Designing a minibinder against a Haemophilus paracuniculus protein

The target is an integrating conjugative element protein from Haemophilus paracuniculus.

Target sequence: MVVYTTSNYPLEQKGFADQIYFLDEVEKLEEAFGKALSENPATAEKQAQALLQSEQGKQFQARLQQAYQGIADGWRNGVMKVPAVVFYPENAEPLVIYGETNVAKAVQRYKSRF

Starting binder sequence: QVTVSSSSPFSVASIRQLMRAFRRAFKEALREKGRDDDEIYEITIELENGEEVTFTGTPPEAFENFIKLLFKLLQ

Co-folded model of the target and the binder:
Amino acid sequence: MVVYTTSNYPLEQKGFADQIYFLDEVEKLEEAFGKALSENPATAEKQAQALLQSEQGKQFQARLQQAYQGIADGWRNGVMKVPAVVFYPENAEPLVIYGETNVAKAVQRYKSRF
Amino acid sequence: QVTVSSSSPFSVASIRQLMRAFRRAFKEALREKGRDDDEIYEITIELENGEEVTFTGTPPEAFENFIKLLFKLLQ
Repeated sequence: MVVYTTSNYPLEQKGFADQIYFLDEVEKLEEAFGKALSENPATAEKQAQALLQSEQGKQFQARLQQAYQGIADGWRNGVMKVPAVVFYPENAEPLVIYGETNVAKAVQRYKSRF
Repeated sequence: QVTVSSSSPFSVASIRQLMRAFRRAFKEALREKGRDDDEIYEITIELENGEEVTFTGTPPEAFENFIKLLFKLLQ
């Protein structure tokens, strides 16, 4: 079960999700990268080089990769709006439940249909 | 595969622009190519100086090549 949302739609009972994607995460990571730098151009350039080579830079890369994967997976699964909870029944097409921010409640709705 | 045609150095401001341009181009490529995991994407970014950078591959491959380019430009 995979959940797609943005920071505008906080989730409840998130522990029921196998994977959560925030579709606005790329934009947030872009903004955070810029805010971490000095307004002085020469200092900012050195800071960017050091950051991207650091452990924090490795975490930034991993988060950015995950964020892009979420966008691709959401599009592949036909996610048209958020929040969206996607279920993968073994012998049927994926099922999407829209508009539910409580993940446990989405699971109950899914189980009541099967 | 990534094809880089630019030899111009990038500033920090240009890196931020590259990140935004890649995000926009990546989303547009997904709309054009559909929903198949095995589909090969071609993502072309036009920079402010008129130069183009092209990324090809599946969505994970295109992103990995973008990250490699980003770190190369900071050397």

All structures and binding effects described here are computed predictions, not measurements.

How does binding shift, if at all, with Leu30Ala in the binder's first helix? It is predicted to shift sharply upward. Leucine lies against the target's Ile71, Ala72 and Trp75, while alanine touches only Trp75. The binder's Lys27 gains a salt bridge to target Glu27, its Tyr41 reaches target Ala72, and its Glu39 replaces Asp37 in pairing with target Arg76. The smaller side chain may let the binder settle more favorably. This variant becomes the parent sequence, on which further trials build.

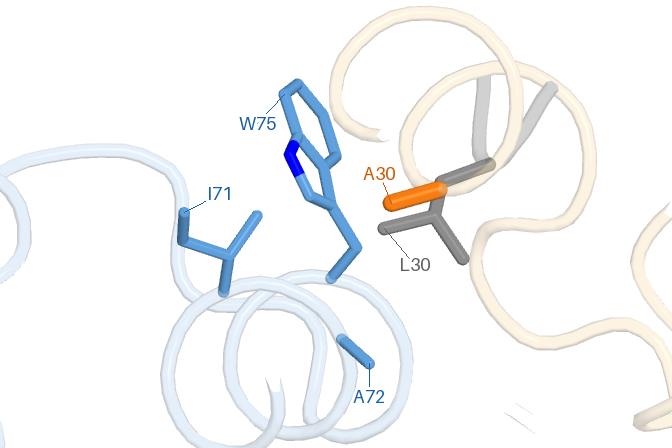
Leu30Ala is shown with the old side chain in gray, the new one in orange, and target Ile71, Ala72 and Trp75 in blue. These views use one predicted model apiece and draw its polar contacts as dashes; only those that persist from model to model count as bonds in the text.

Would Gly34Pro, Arg35Pro and Phe63Ile strengthen the binder's grip? No, the modelled grip is far weaker, so the parent sequence stays. The binder's loop loses the backbone hydrogen bond from Gly34 to target Arg76, plausibly because prolines restrict its shape. In the second helix, Ile63 keeps target Gln65 and Tyr68 but loses Leu64. Either region could be responsible.

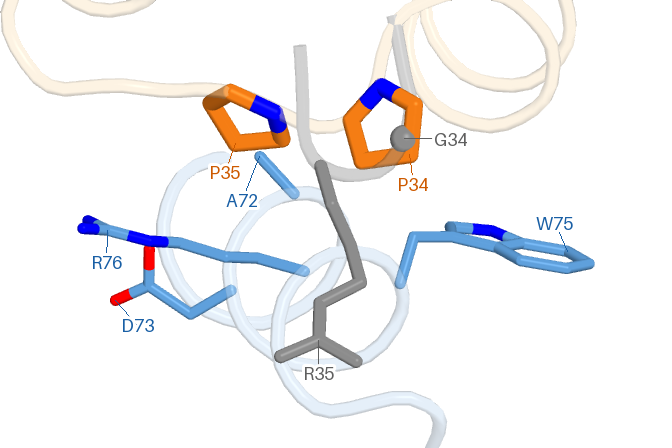
Arg35Pro and Gly34Pro appear near target Ala72, Trp75 and Arg76, with the old binder laid onto the new pose.

Do Arg31Ile, Glu39Gln and Ile67Tyr make the association less stable? Yes, it is predicted to be far less stable, and they are dropped. In the parent sequence, these positions meet target Trp75, Arg76 and Gln61, respectively. Neutral glutamine cannot keep Glu39's salt bridge, but the variant has no reliable modelled placement, so the cause is uncertain.

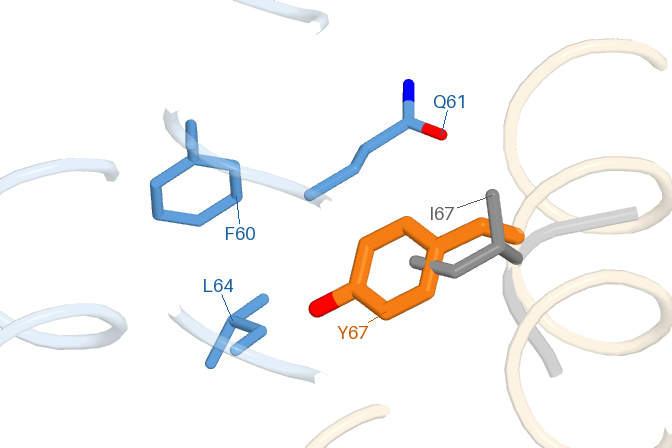
Ile67Tyr is shown with target Phe60, Gln61 and Leu64.

Which way, if any, does Lys27Arg move binding? Predicted binding falls steeply, and lysine stays. Both side chains reach from the first helix to pair with target Glu27 and touch target Ile71. The contacts do not explain the loss, but keeping the charge is evidently not enough.

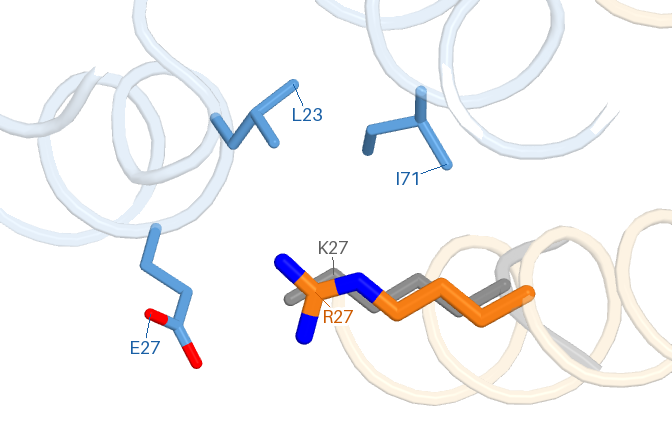
Lys27Arg appears beside target Leu23, Glu27 and Ile71.

Would Phe71Gly tighten the binder's hold? No, computed binding stays roughly where it was, and the substitution is not kept. The ring on the second helix rests against target Leu52, Gln53 and Gln61, whereas glycine makes no lasting contact. These contacts seem to contribute little overall.

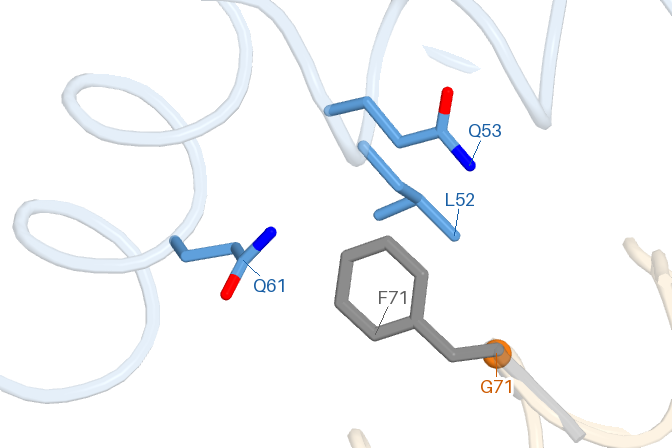
Phe71Gly is shown with target Leu52, Gln53 and Gln61.

Do Val12Ile, Arg20Ile and Phe26Ile destabilize the complex? Yes, predicted stability drops greatly, so the parent sequence stands. Along its first helix, Val12 meets target Leu37 and Ala44, Arg20 grazes target Glu30, and Phe26 lies against target Tyr68, Ile71 and Ala72. The variant cannot be placed with confidence. Losing the ring is a plausible cause, though this trial does not isolate it.

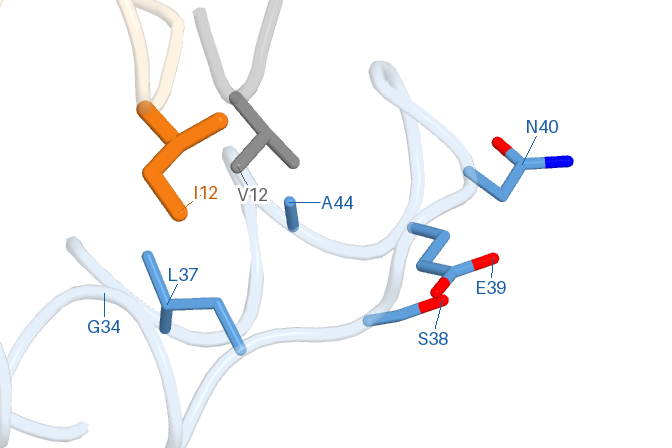
Val12Ile appears with target residues including Leu37 and Ala44.

What happens to binding with Val12Tyr? It is predicted to stay about level, and valine remains. Tyrosine touches the same target residues, Leu37 and Ala44, which suggests that this end of the first helix has room for a larger side chain but gains nothing from it.

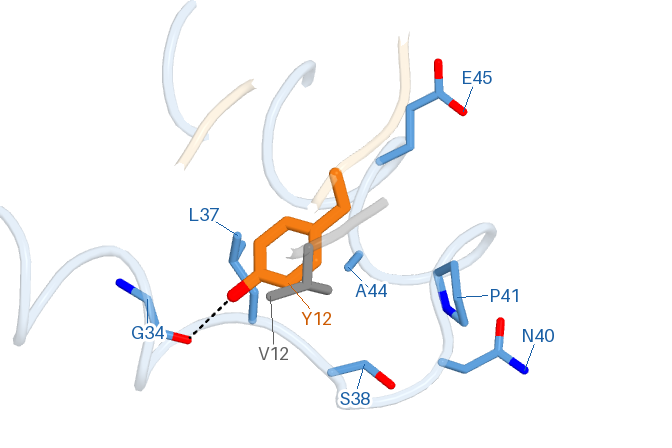
Val12Tyr is shown near target Leu37, Ala44 and Glu45.

Would Phe26Tyr, Gly34Ala and Phe63His strengthen the grip? No, the computed grip is much weaker, and none is kept. Tyr26 hydrogen-bonds to the backbone of target Tyr68 but loses target Ala72, while Ala34 gives up the loop's backbone bond to target Arg76. His63 retains phenylalanine's partners with a more polar ring. A new hydrogen bond may not repay disturbed packing, though the three effects cannot be separated.

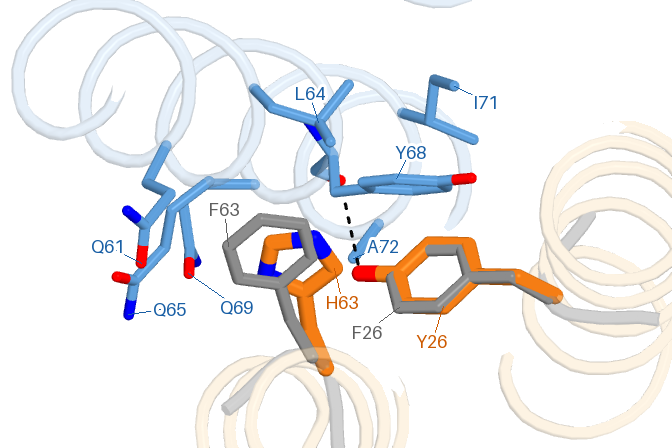
Phe63His and Phe26Tyr appear with target Leu64, Gln65, Tyr68, Ile71 and Ala72.

Does Phe71Asn make the association less stable? No, modelled stability is about the same, and the parent sequence is unchanged. Asparagine only brushes target Leu52 and loses the ring's contacts with target Gln53 and Gln61. As with glycine, the ring appears dispensable.

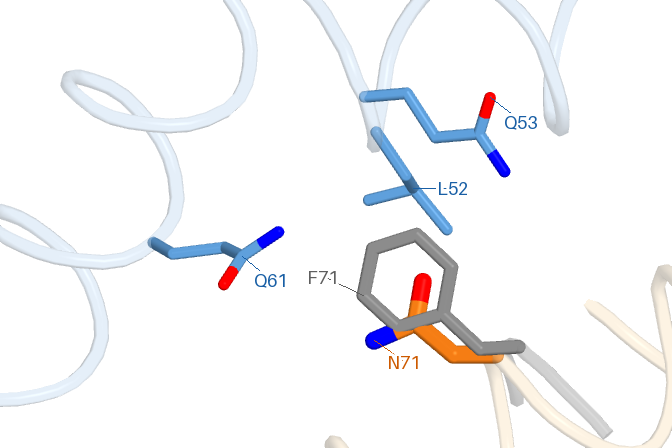
Phe71Asn is shown beside target Leu52, Gln53 and Gln61.

How does binding respond to Phe26Leu? It shifts far downward in the prediction, so phenylalanine stays. No dependable arrangement of the complex emerges. Leucine is also hydrophobic, so the patch formed by target Tyr68, Ile71 and Ala72 probably needs the size or flat face of the ring.

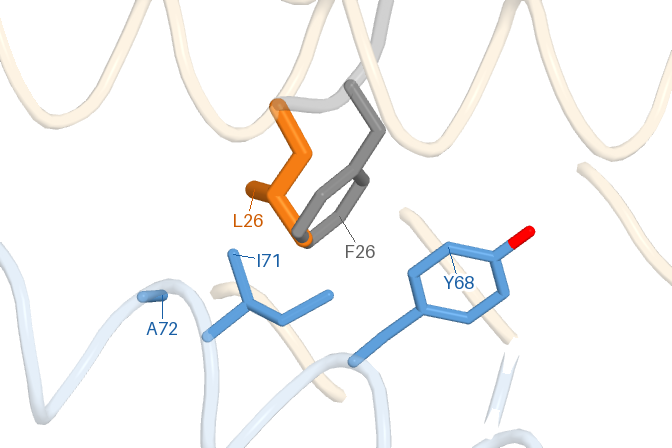
Phe26Leu appears with target Tyr68, Ile71 and Ala72.

Would Ile67Asn improve the binder's hold? No, predicted binding hardly moves, and isoleucine remains. Both residues touch target Gln61 from the second helix, and asparagine adds a hydrogen bond to it. That bond may merely replace ones the two amides would make with water.

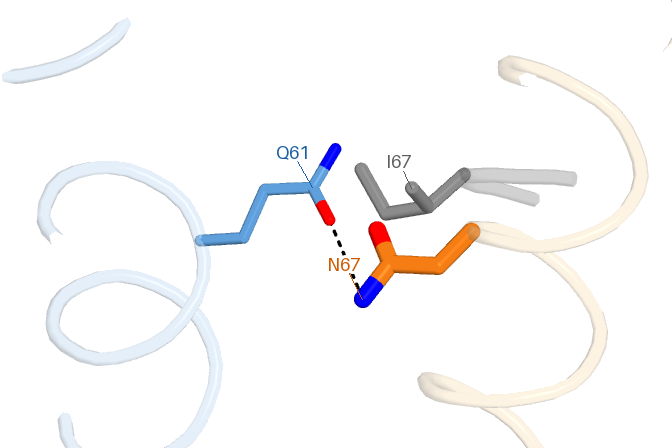
Ile67Asn is shown next to target Gln61.

Do Arg20Lys, Phe22Leu and Tyr41His loosen the association? Yes, it is computed to be much less stable, and all three are discarded. In the parent sequence, Arg20 skims target Glu30, Phe22 meets target Tyr68, and Tyr41, on a strand, meets target Ala72. Shrinking two aromatic side chains may remove useful packing, but there is no trustworthy model of the complex to check.

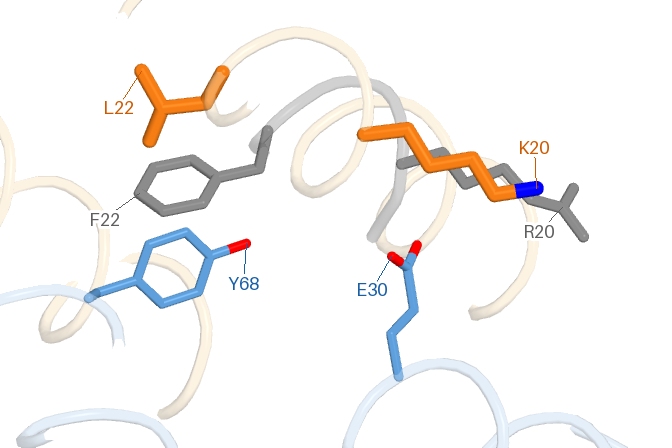
Arg20Lys and Phe22Leu appear with target Glu30 and Tyr68.

How does binding shift, if at all, with Arg16Leu, Met19Leu and Pro60Gln? It is predicted to shift upward. In the first helix, Leu16 keeps the contact with target Gly34, Leu19 keeps target Glu30, Phe33 and Phe60, and the unchanged Ile15 gains target Ala48. In the second, Gln60 rests against target Gln65, which proline only grazed. Snugger packing may explain the gain, though no single substitution can be credited. All three join the parent sequence.

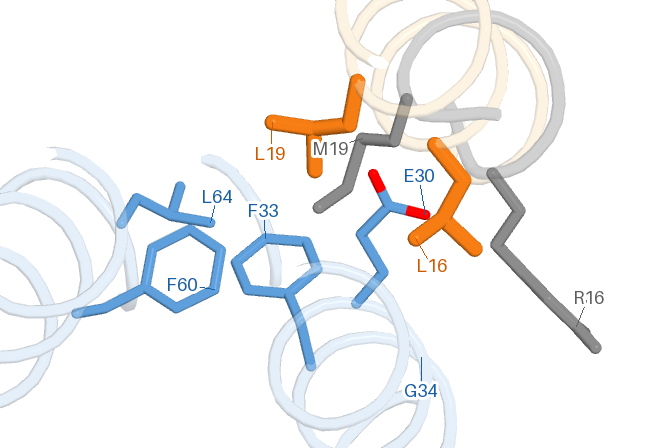
Met19Leu and Arg16Leu are shown with target Glu30, Phe33, Gly34 and Phe60.

Would Leu19Val strengthen the grip? No, the predicted grip weakens greatly, and leucine stays. The variant finds no convincing position on the target. Valine is shorter than leucine or methionine and less suited to a helix, so it may fail to fill the space beside target Phe33 and Phe60.

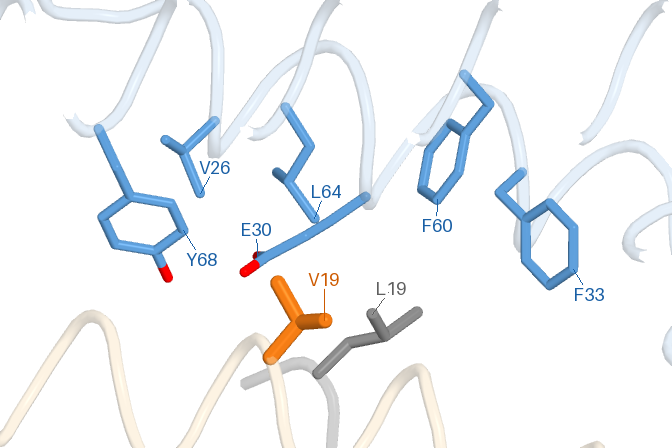
Leu19Val appears near target Glu30, Phe33 and Phe60.

Does Phe26His make the complex less stable? Yes, far less stable by prediction, so it is not kept. The variant's placement is uncertain. Histidine is aromatic but smaller and more polar than phenylalanine, suggesting that a ring alone does not satisfy target Tyr68, Ile71 and Ala72.

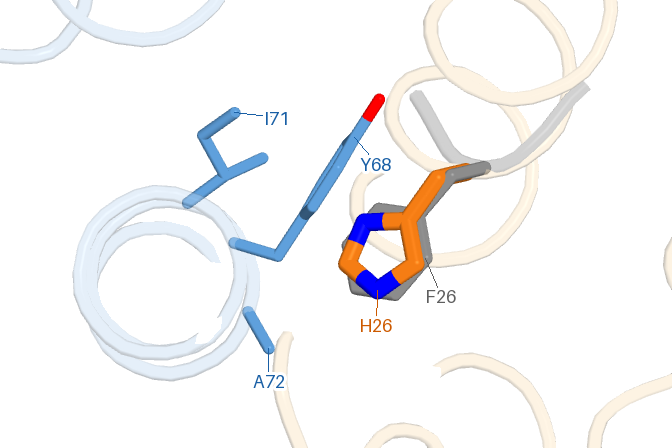
Phe26His is shown with target Tyr68, Ile71 and Ala72, with the variant laid onto the earlier design's pose.

What does Ile67Val do to binding? Computed binding is about the same, and the parent sequence stays. The shorter valine scarcely reaches target Gln61, while the binder's Asp36 gains a backbone hydrogen bond to target Arg76. Position 67 again looks tolerant of a modest change.

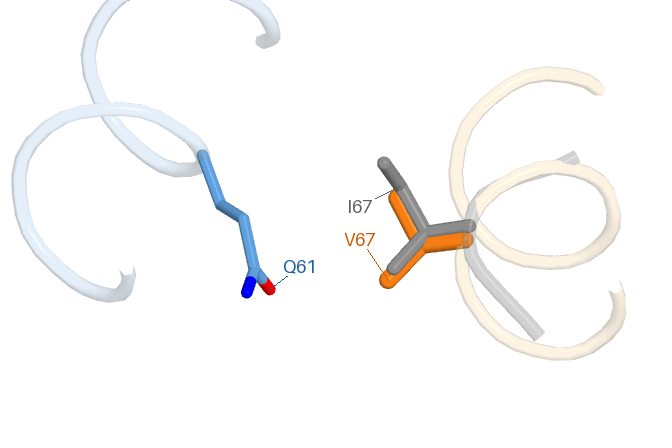
Ile67Val appears beside target Gln61.

Would Leu19Met, Ala30Leu and Leu74Tyr tighten the grip? No, the modelled grip weakens, and they are set aside. Met19 loses target Glu30, while Tyr74 keeps target Gln49 and adds a backbone hydrogen bond there. Leu30 regains target Ile71 and Ala72, but the binder's Lys27 loses the former, and its Tyr41 and Pro59 lose the latter. This fits the idea that bulk at position 30 displaces neighboring contacts, although the other substitutions may contribute.

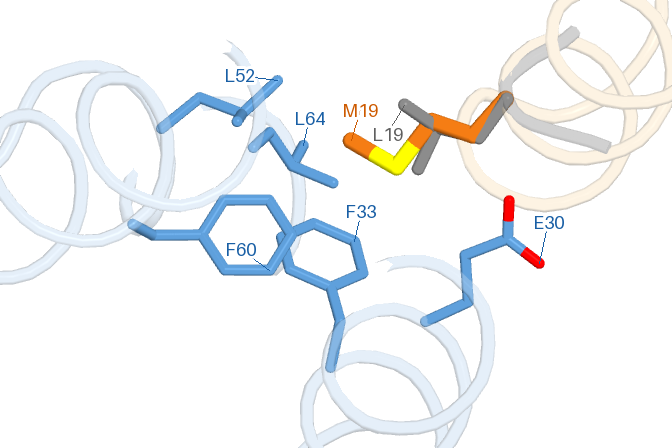
Leu19Met is shown with target Glu30, Phe33 and Phe60.

The best design carries Arg16Leu, Met19Leu, Leu30Ala and Pro60Gln. It is predicted to bind far better than the starting binder, and its interface is modelled with confidence.

Final binder sequence: QVTVSSSSPFSVASILQLLRAFRRAFKEAAREKGRDDDEIYEITIELENGEEVTFTGTPQEAFENFIKLLFKLLQ

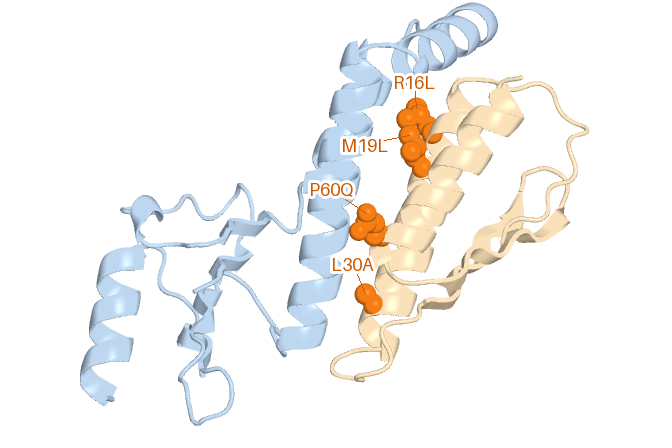
The whole final complex is shown with the target in pale blue, the binder in pale orange, and the side chains that differ from the start as orange spheres.

The predictions favor a binder whose first helix fits the target's hydrophobic surface closely. They prefer phenylalanine at 26, over leucine or histidine, against target Tyr68, Ile71 and Ala72, and a small alanine at 30 beside target Trp75. Position 19 suits leucine, with more reach than valine, against target Phe33 and Phe60. Position 27 suits lysine rather than arginine opposite target Glu27. The binder's Arg23 also forms salt bridges with target Glu27 and Glu30, though no trial tests it.

Less firmly, because they change only in groups, the predictions favor Leu16 and Gln60 in the binder, along with keeping its aromatic Phe22, Tyr41 and Phe63 and a flexible Gly34 loop free of prolines. Binder positions 12, 67 and 71 tolerate the single substitutions tried, without predicted gain. The main things to avoid are bulk at 30, smaller side chains at 19 or 26, and assuming that a conservative substitution is safe or an extra hydrogen bond helpful.